# A helical minibinder against a PA2169 family protein

The starting design is a 64-residue minibinder whose three helices meet one face of its target, a PA2169 family four-helix-bundle protein from Chryseosolibacter. All structures and outcomes described here are computational predictions, and none has been measured.

Target sequence: MKPDNELIGILNDLIRINHDRTEGYQKAVEELKPTDIDLRTMFTNAASASVQYANDLAAEVRNLGGDPSSDSTQSGKIYRVWMDIRSGVSARDRKSILSLCEFGEDAALRVYRLSLEDEVPMPRDVRELIEEQKHSIQAMHDTVKRHRDMQETVKP

Starting binder sequence: SEAERIRRMARILFDVYKEAEKKDPDEAIEVVKSIIIAALESGDFDFDEMDEVMRELIDLIFRQ

The binder's second and third helices make most of the contacts. They lie along a target helix presenting I78, V81, W82 and I85, with binder residues I36, L40, F47, M50, D51 and M54 gathered around W82. Toward one end of this helix, binder Y17 and P25 hydrogen-bond to target Q74. The third binder helix also reaches a neighboring target helix carrying F103, R110 and V111.

Each variant is made from, and compared with, the best design so far, called the reference. Substitutions always refer to the binder.

## The hydrophobic face around W82 and I78

The first variant is M54T + F62L. Both positions lie in helix 3, where M54 rests against target W82 and F62 against V111. All told, this variant is predicted to bind much more weakly than the starting design. It has no reliable modelled placement on the target. Both side chains shrink, and threonine is also more polar and less suited to a helix, so lost hydrophobic contact is a plausible cause, though it cannot be assigned to either site.

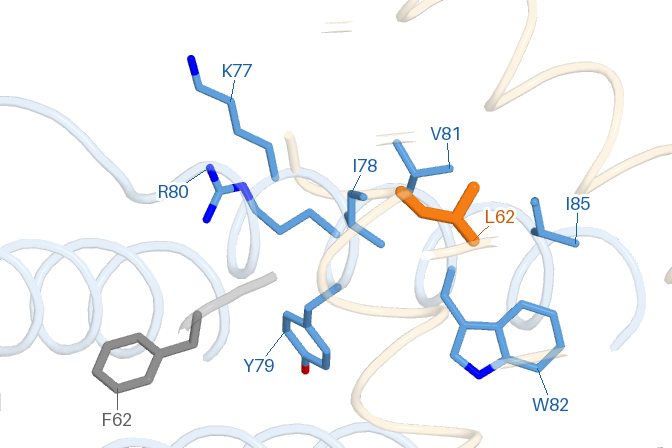
F62L (old side chain gray, new orange) is overlaid on the earlier pose, with target residues including I78, Y79 and W82 in blue. Dashes in these pictures mark polar contacts in a single prediction; some don't hold up in repeat predictions, and the text doesn't count them.

In Y17R + M50F, the helix 1 tyrosine being replaced hydrogen-bonds to target Q74 and touches I78, while the helix 3 methionine lies against W82. It seems from the prediction that this variant binds far less strongly than the reference. Its position on the target is uncertain. Arginine may be a poor substitute for an aromatic ring beside I78, and a rigid phenylalanine may not fit where methionine can bend.

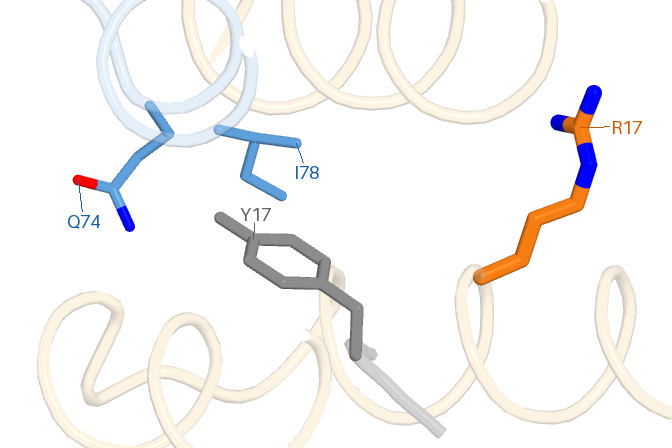
Y17R is overlaid on the earlier pose beside target Q74 and I78.

Y17T + I29D changes the same tyrosine along with I29, a helix 2 residue that contacts target K77 and I78. The resulting protein is predicted to be a looser binder than the reference. No dependable binding geometry emerges. Both substitutions withdraw nonpolar surface from I78, and the cost of burying aspartate could outweigh any attraction to K77.

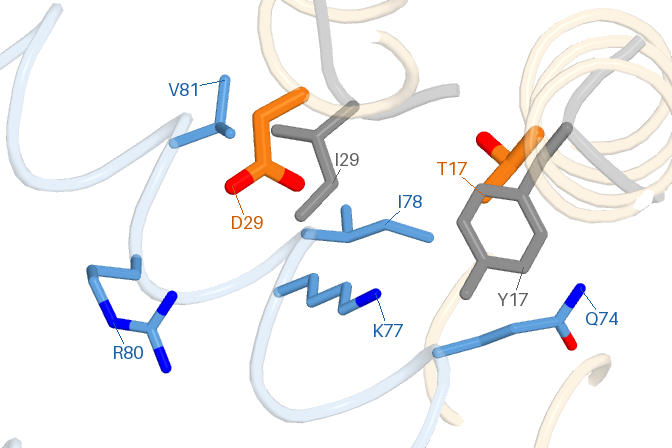
Y17T and I29D are shown with target Q74, K77 and I78.

## The flanks near F103 and Q74

R55W + I61L alters two helix 3 positions. R55 forms salt bridges with target E102 and D106, touches F103 and lies near the like-charged R110, while I61 contacts Q74, S75 and I78. Overall, predicted binding is about the same, and the reference is retained. W55 spreads across F103, D106, A107 and R110, and L61 keeps the partners of isoleucine. Hydrogen bonding to Q74 passes from binder Y17 to K18 and E21. The salt bridges appear dispensable here, perhaps because the broad tryptophan surface compensates.

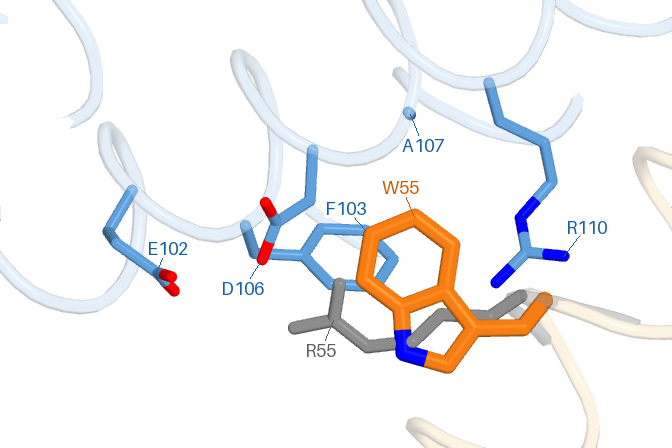
R55W is shown with target E102, F103, D106, A107 and R110.

P25S + R63K replaces a helix 2 proline, whose backbone hydrogen-bonds to target Q74, and an arginine that only grazes target L114. The variant appears to bind much less strongly than the reference in the model, and it cannot be placed with confidence. The contacts offer little explanation, since serine can also make backbone hydrogen bonds. Proline's rigidity may help shape the start of the helix.

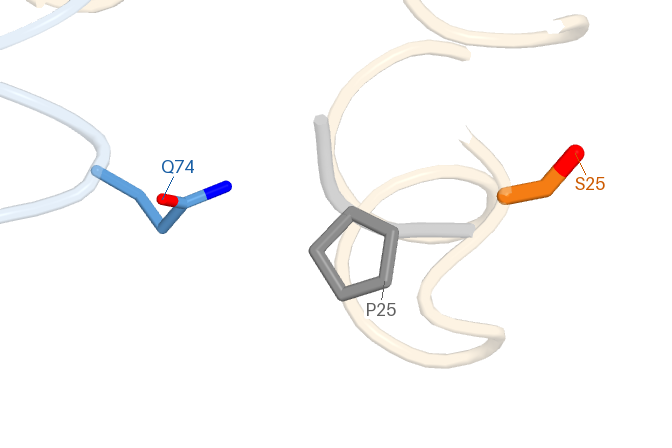
P25S is overlaid on the earlier pose beside target Q74.

Y17D + R55Y exchanges the tyrosine at target Q74 and I78, together with the arginine that pairs with E102 and D106. The result is a far looser predicted binder, with no well-defined orientation on the target. An aromatic residue at 55 was tolerated in R55W + I61L, which casts some suspicion on the short, charged aspartate beside I78. Tyrosine need not behave like tryptophan, however.

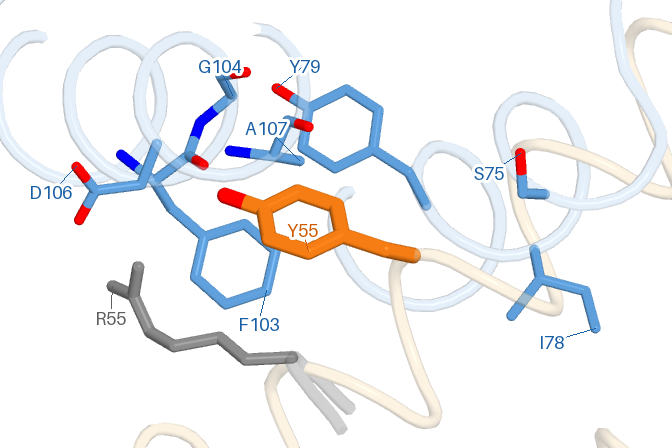
R55Y is overlaid on the earlier pose with target residues including Y79, F103, D106 and A107.

## The polar contacts at W82 and R86

D51V + R55Y combines the same change at 55 with one at D51. This helix 3 aspartate touches and hydrogen-bonds to target W82 and forms a salt bridge with R86. Taken together, the substitutions weaken predicted binding greatly, and the complex is not reliably resolved. Valine can make neither polar interaction and tyrosine lacks arginine's charge, so the loss of salt bridges at both sites may be responsible.

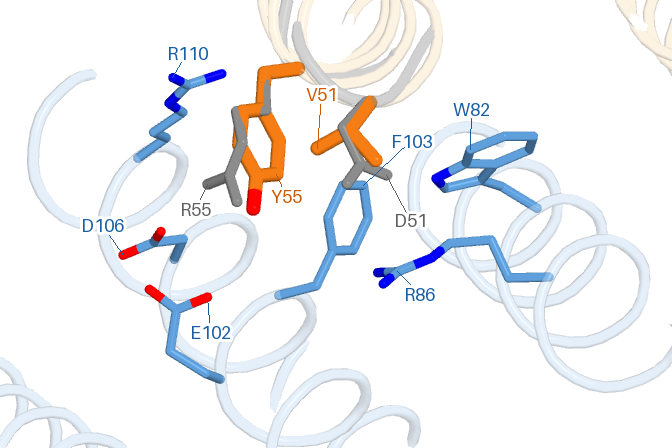
D51V and R55Y are overlaid on the earlier pose with target W82, R86, E102, F103 and D106.

D51Y changes only the aspartate that engages target W82 and R86. This variant seems to bind far less strongly than the reference, according to the prediction, and again lacks a trustworthy placement. Here the effect belongs to one position. A bulky, neutral ring probably cannot replace a carboxylate that both accepts a hydrogen bond from tryptophan and pairs with arginine.

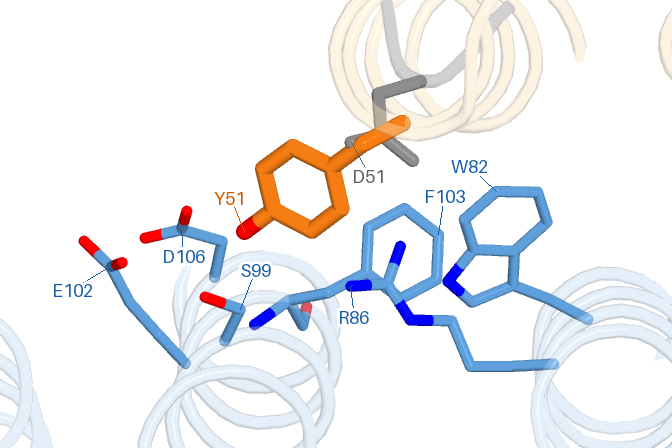
D51Y is shown with target residues including W82, R86 and F103.

M50K + R63Q replaces the methionine against target W82 and the arginine at the fringe of L114. The outcome is a much looser predicted binder, whose arrangement on the target remains unclear. Because R63 makes so little contact, M50K is the likelier cause. It brings positive charge into a hydrophobic cluster not far from target R86.

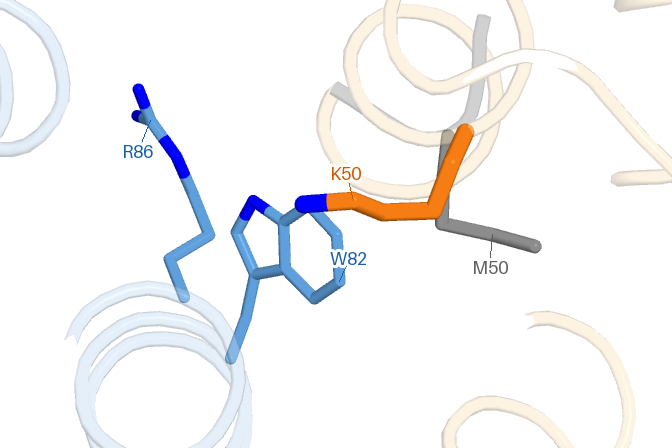
M50K is overlaid on the earlier pose beside target W82 and R86.

D51E + R55K changes the acid at target W82 and R86 and the base at E102, D106 and F103, preserving both charges. All told, the variant is predicted to bind more strongly, and it becomes the reference. E51 keeps the hydrogen bond and contact with W82, as well as the salt bridge to R86. K55 still touches F103 but forms neither of arginine's salt bridges, and binder R63 now contacts target R110 despite their like charges. Glutamate's extra reach may suit the site, although either substitution could supply the gain.

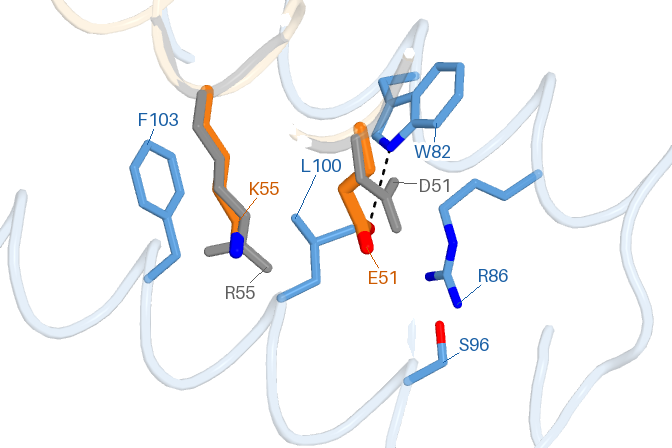
D51E and R55K are shown with target W82, R86, L100 and F103, with the old binder overlaid on the new pose.

## Along the target helix from Q74 to V89

I29T + K33Q alters two helix 2 residues, I29 against target K77 and I78, and K33 against V81. Modelling suggests that it binds much less strongly than the reference. T29 retains K77 but loses I78, while Q33 touches V81 and I85. Binder Y17 and P25 both lose their hydrogen bonds to Q74, although E21 gains one and L57 reaches I78. As with I29D, a polar residue at 29 may fail to cover I78, here apparently unsettling that end of the interface.

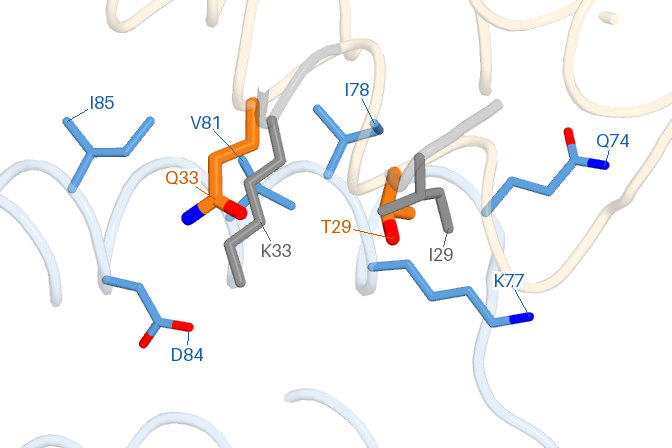
I29T and K33Q are shown with target K77, I78, V81 and I85.

F47P + I61V acts at opposite ends of helix 3. In the reference, F47 contacts target W82, R86, V89 and S90, while I61 contacts Q74, S75 and I78. This pair gives a much tighter predicted binder and is carried forward as the reference. P47 touches only R86 and V89, and V61 keeps all three partners. The contacts alone do not explain the gain. Proline is often accommodated in a helix's first turn and may steady it, or the smaller side chains may let the helix seat better.

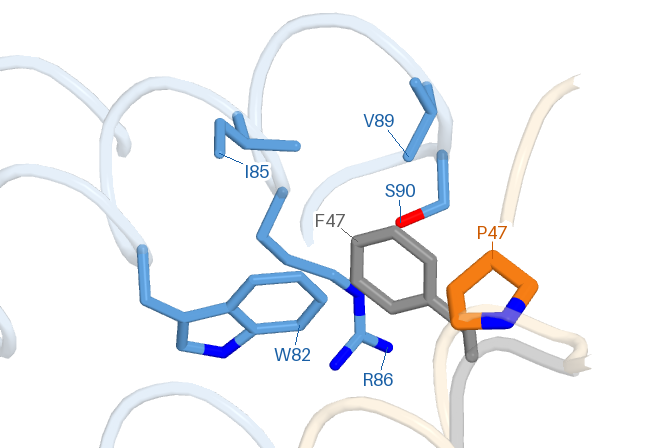
F47P is shown with target W82, I85, R86, V89 and S90.

Y17S + K55S replaces the tyrosine at target Q74 and I78 and a lysine that, in this reference, touches F103 and hydrogen-bonds to S99. On the whole, predicted binding is much weaker. S17 only brushes its former partners, and S55 keeps F103 but loses the hydrogen bond. Binder V32 and M54 now meet I78, while I58 loses I78 and Y79, and V61 loses Q74. Serine is probably too short at one or both sites to preserve the fit.

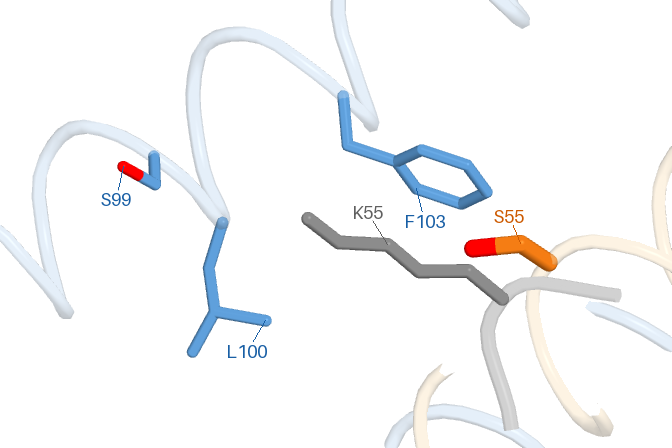
K55S is shown with target S99, L100 and F103.

P25M + K33Q changes the proline whose backbone binds target Q74 and the lysine against V81. This variant appears, by prediction, to bind less strongly than the reference. M25 touches Q74 without the backbone hydrogen bond, Q33 keeps V81, and binder F62 gains contact with S75. The lost hydrogen bond or lost rigidity could account for the decline, but K33Q has now appeared in two weaker variants and may contribute.

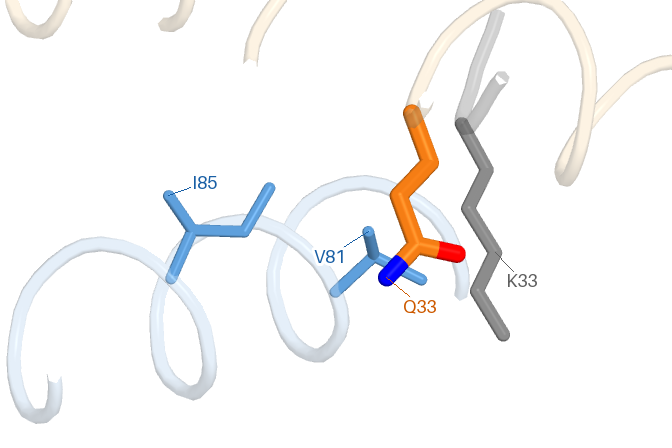
K33Q is shown with target V81 and I85.

## The patches at A107 and W82

F62M replaces only the phenylalanine near the end of helix 3, which now lies against target R110 and V111. The resulting protein is a tighter predicted binder and becomes the reference. M62 contacts A107 instead. A flexible, unbranched side chain may settle beside this small alanine more easily than a ring does. Leucine at this position was tried only with M54T, so its own effect is unknown.

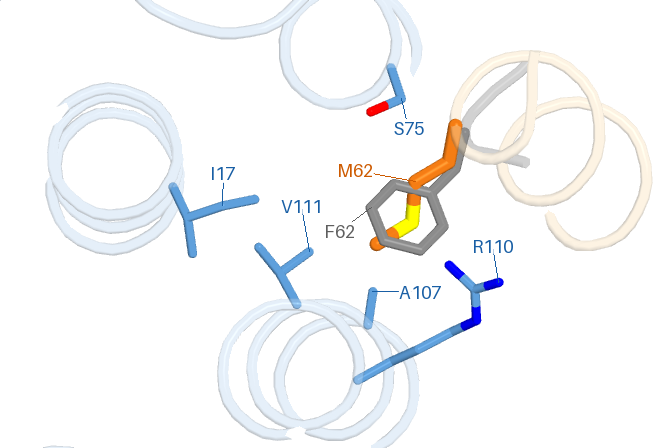
F62M is shown with target residues including A107, R110 and V111.

L40S + K55S shortens the helix 2 leucine against target W82 and the lysine against F103. All told, the variant is predicted to bind much more weakly than the reference, and no convincing bound arrangement is found. Serine would leave less nonpolar surface against both aromatic rings, which is a likely cause, though the two effects cannot be separated.

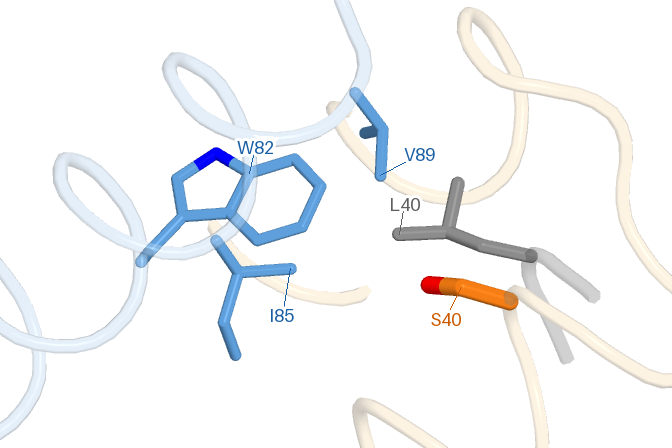
L40S is shown with target W82, I85 and V89.

## What the target asks of a binder

The best design carries F47P + D51E + R55K + I61V + F62M. It is predicted to bind much more strongly than the starting design, and its interface is modelled with confidence.

Final binder sequence: SEAERIRRMARILFDVYKEAEKKDPDEAIEVVKSIIIAALESGDFDPDEMEEVMKELIDLVMRQ

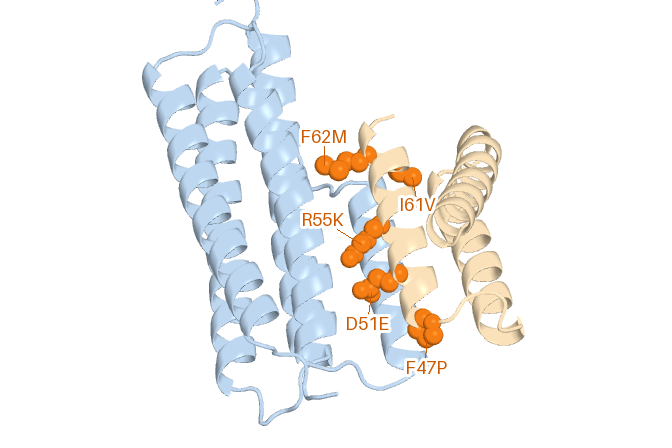
The final complex is shown with the target pale blue, the binder pale orange and the side chains that differ from the start as orange spheres.

The predictions favor hydrophobic cover along the central target helix. Binder I36, L40, M50 and M54 surround target W82, I36 and I37 meet I85, and Y17, I29, I58 and V61 enclose I78. Beside this core they favor an acid at binder position 51. In the final model, E51 hydrogen-bonds to W82, touches L100 and forms its salt bridge with target R92 rather than R86.

At the Q74 end, the favored designs retain binder Y17 and P25 as hydrogen-bond partners, with K33 lying against target V81. Along helix 3 they have proline at 47, a long side chain at 55 against target F103, valine at 61 and methionine at 62 beside target A107. Salt bridges to E102 and D106 appear unnecessary.

The predictions disfavor short polar or charged replacements around W82 and I78, loss of the carboxylate at 51, and serine at 55. Most of this evidence comes from paired substitutions, and only the penalty of D51Y and the benefit of F62M can be assigned to single changes.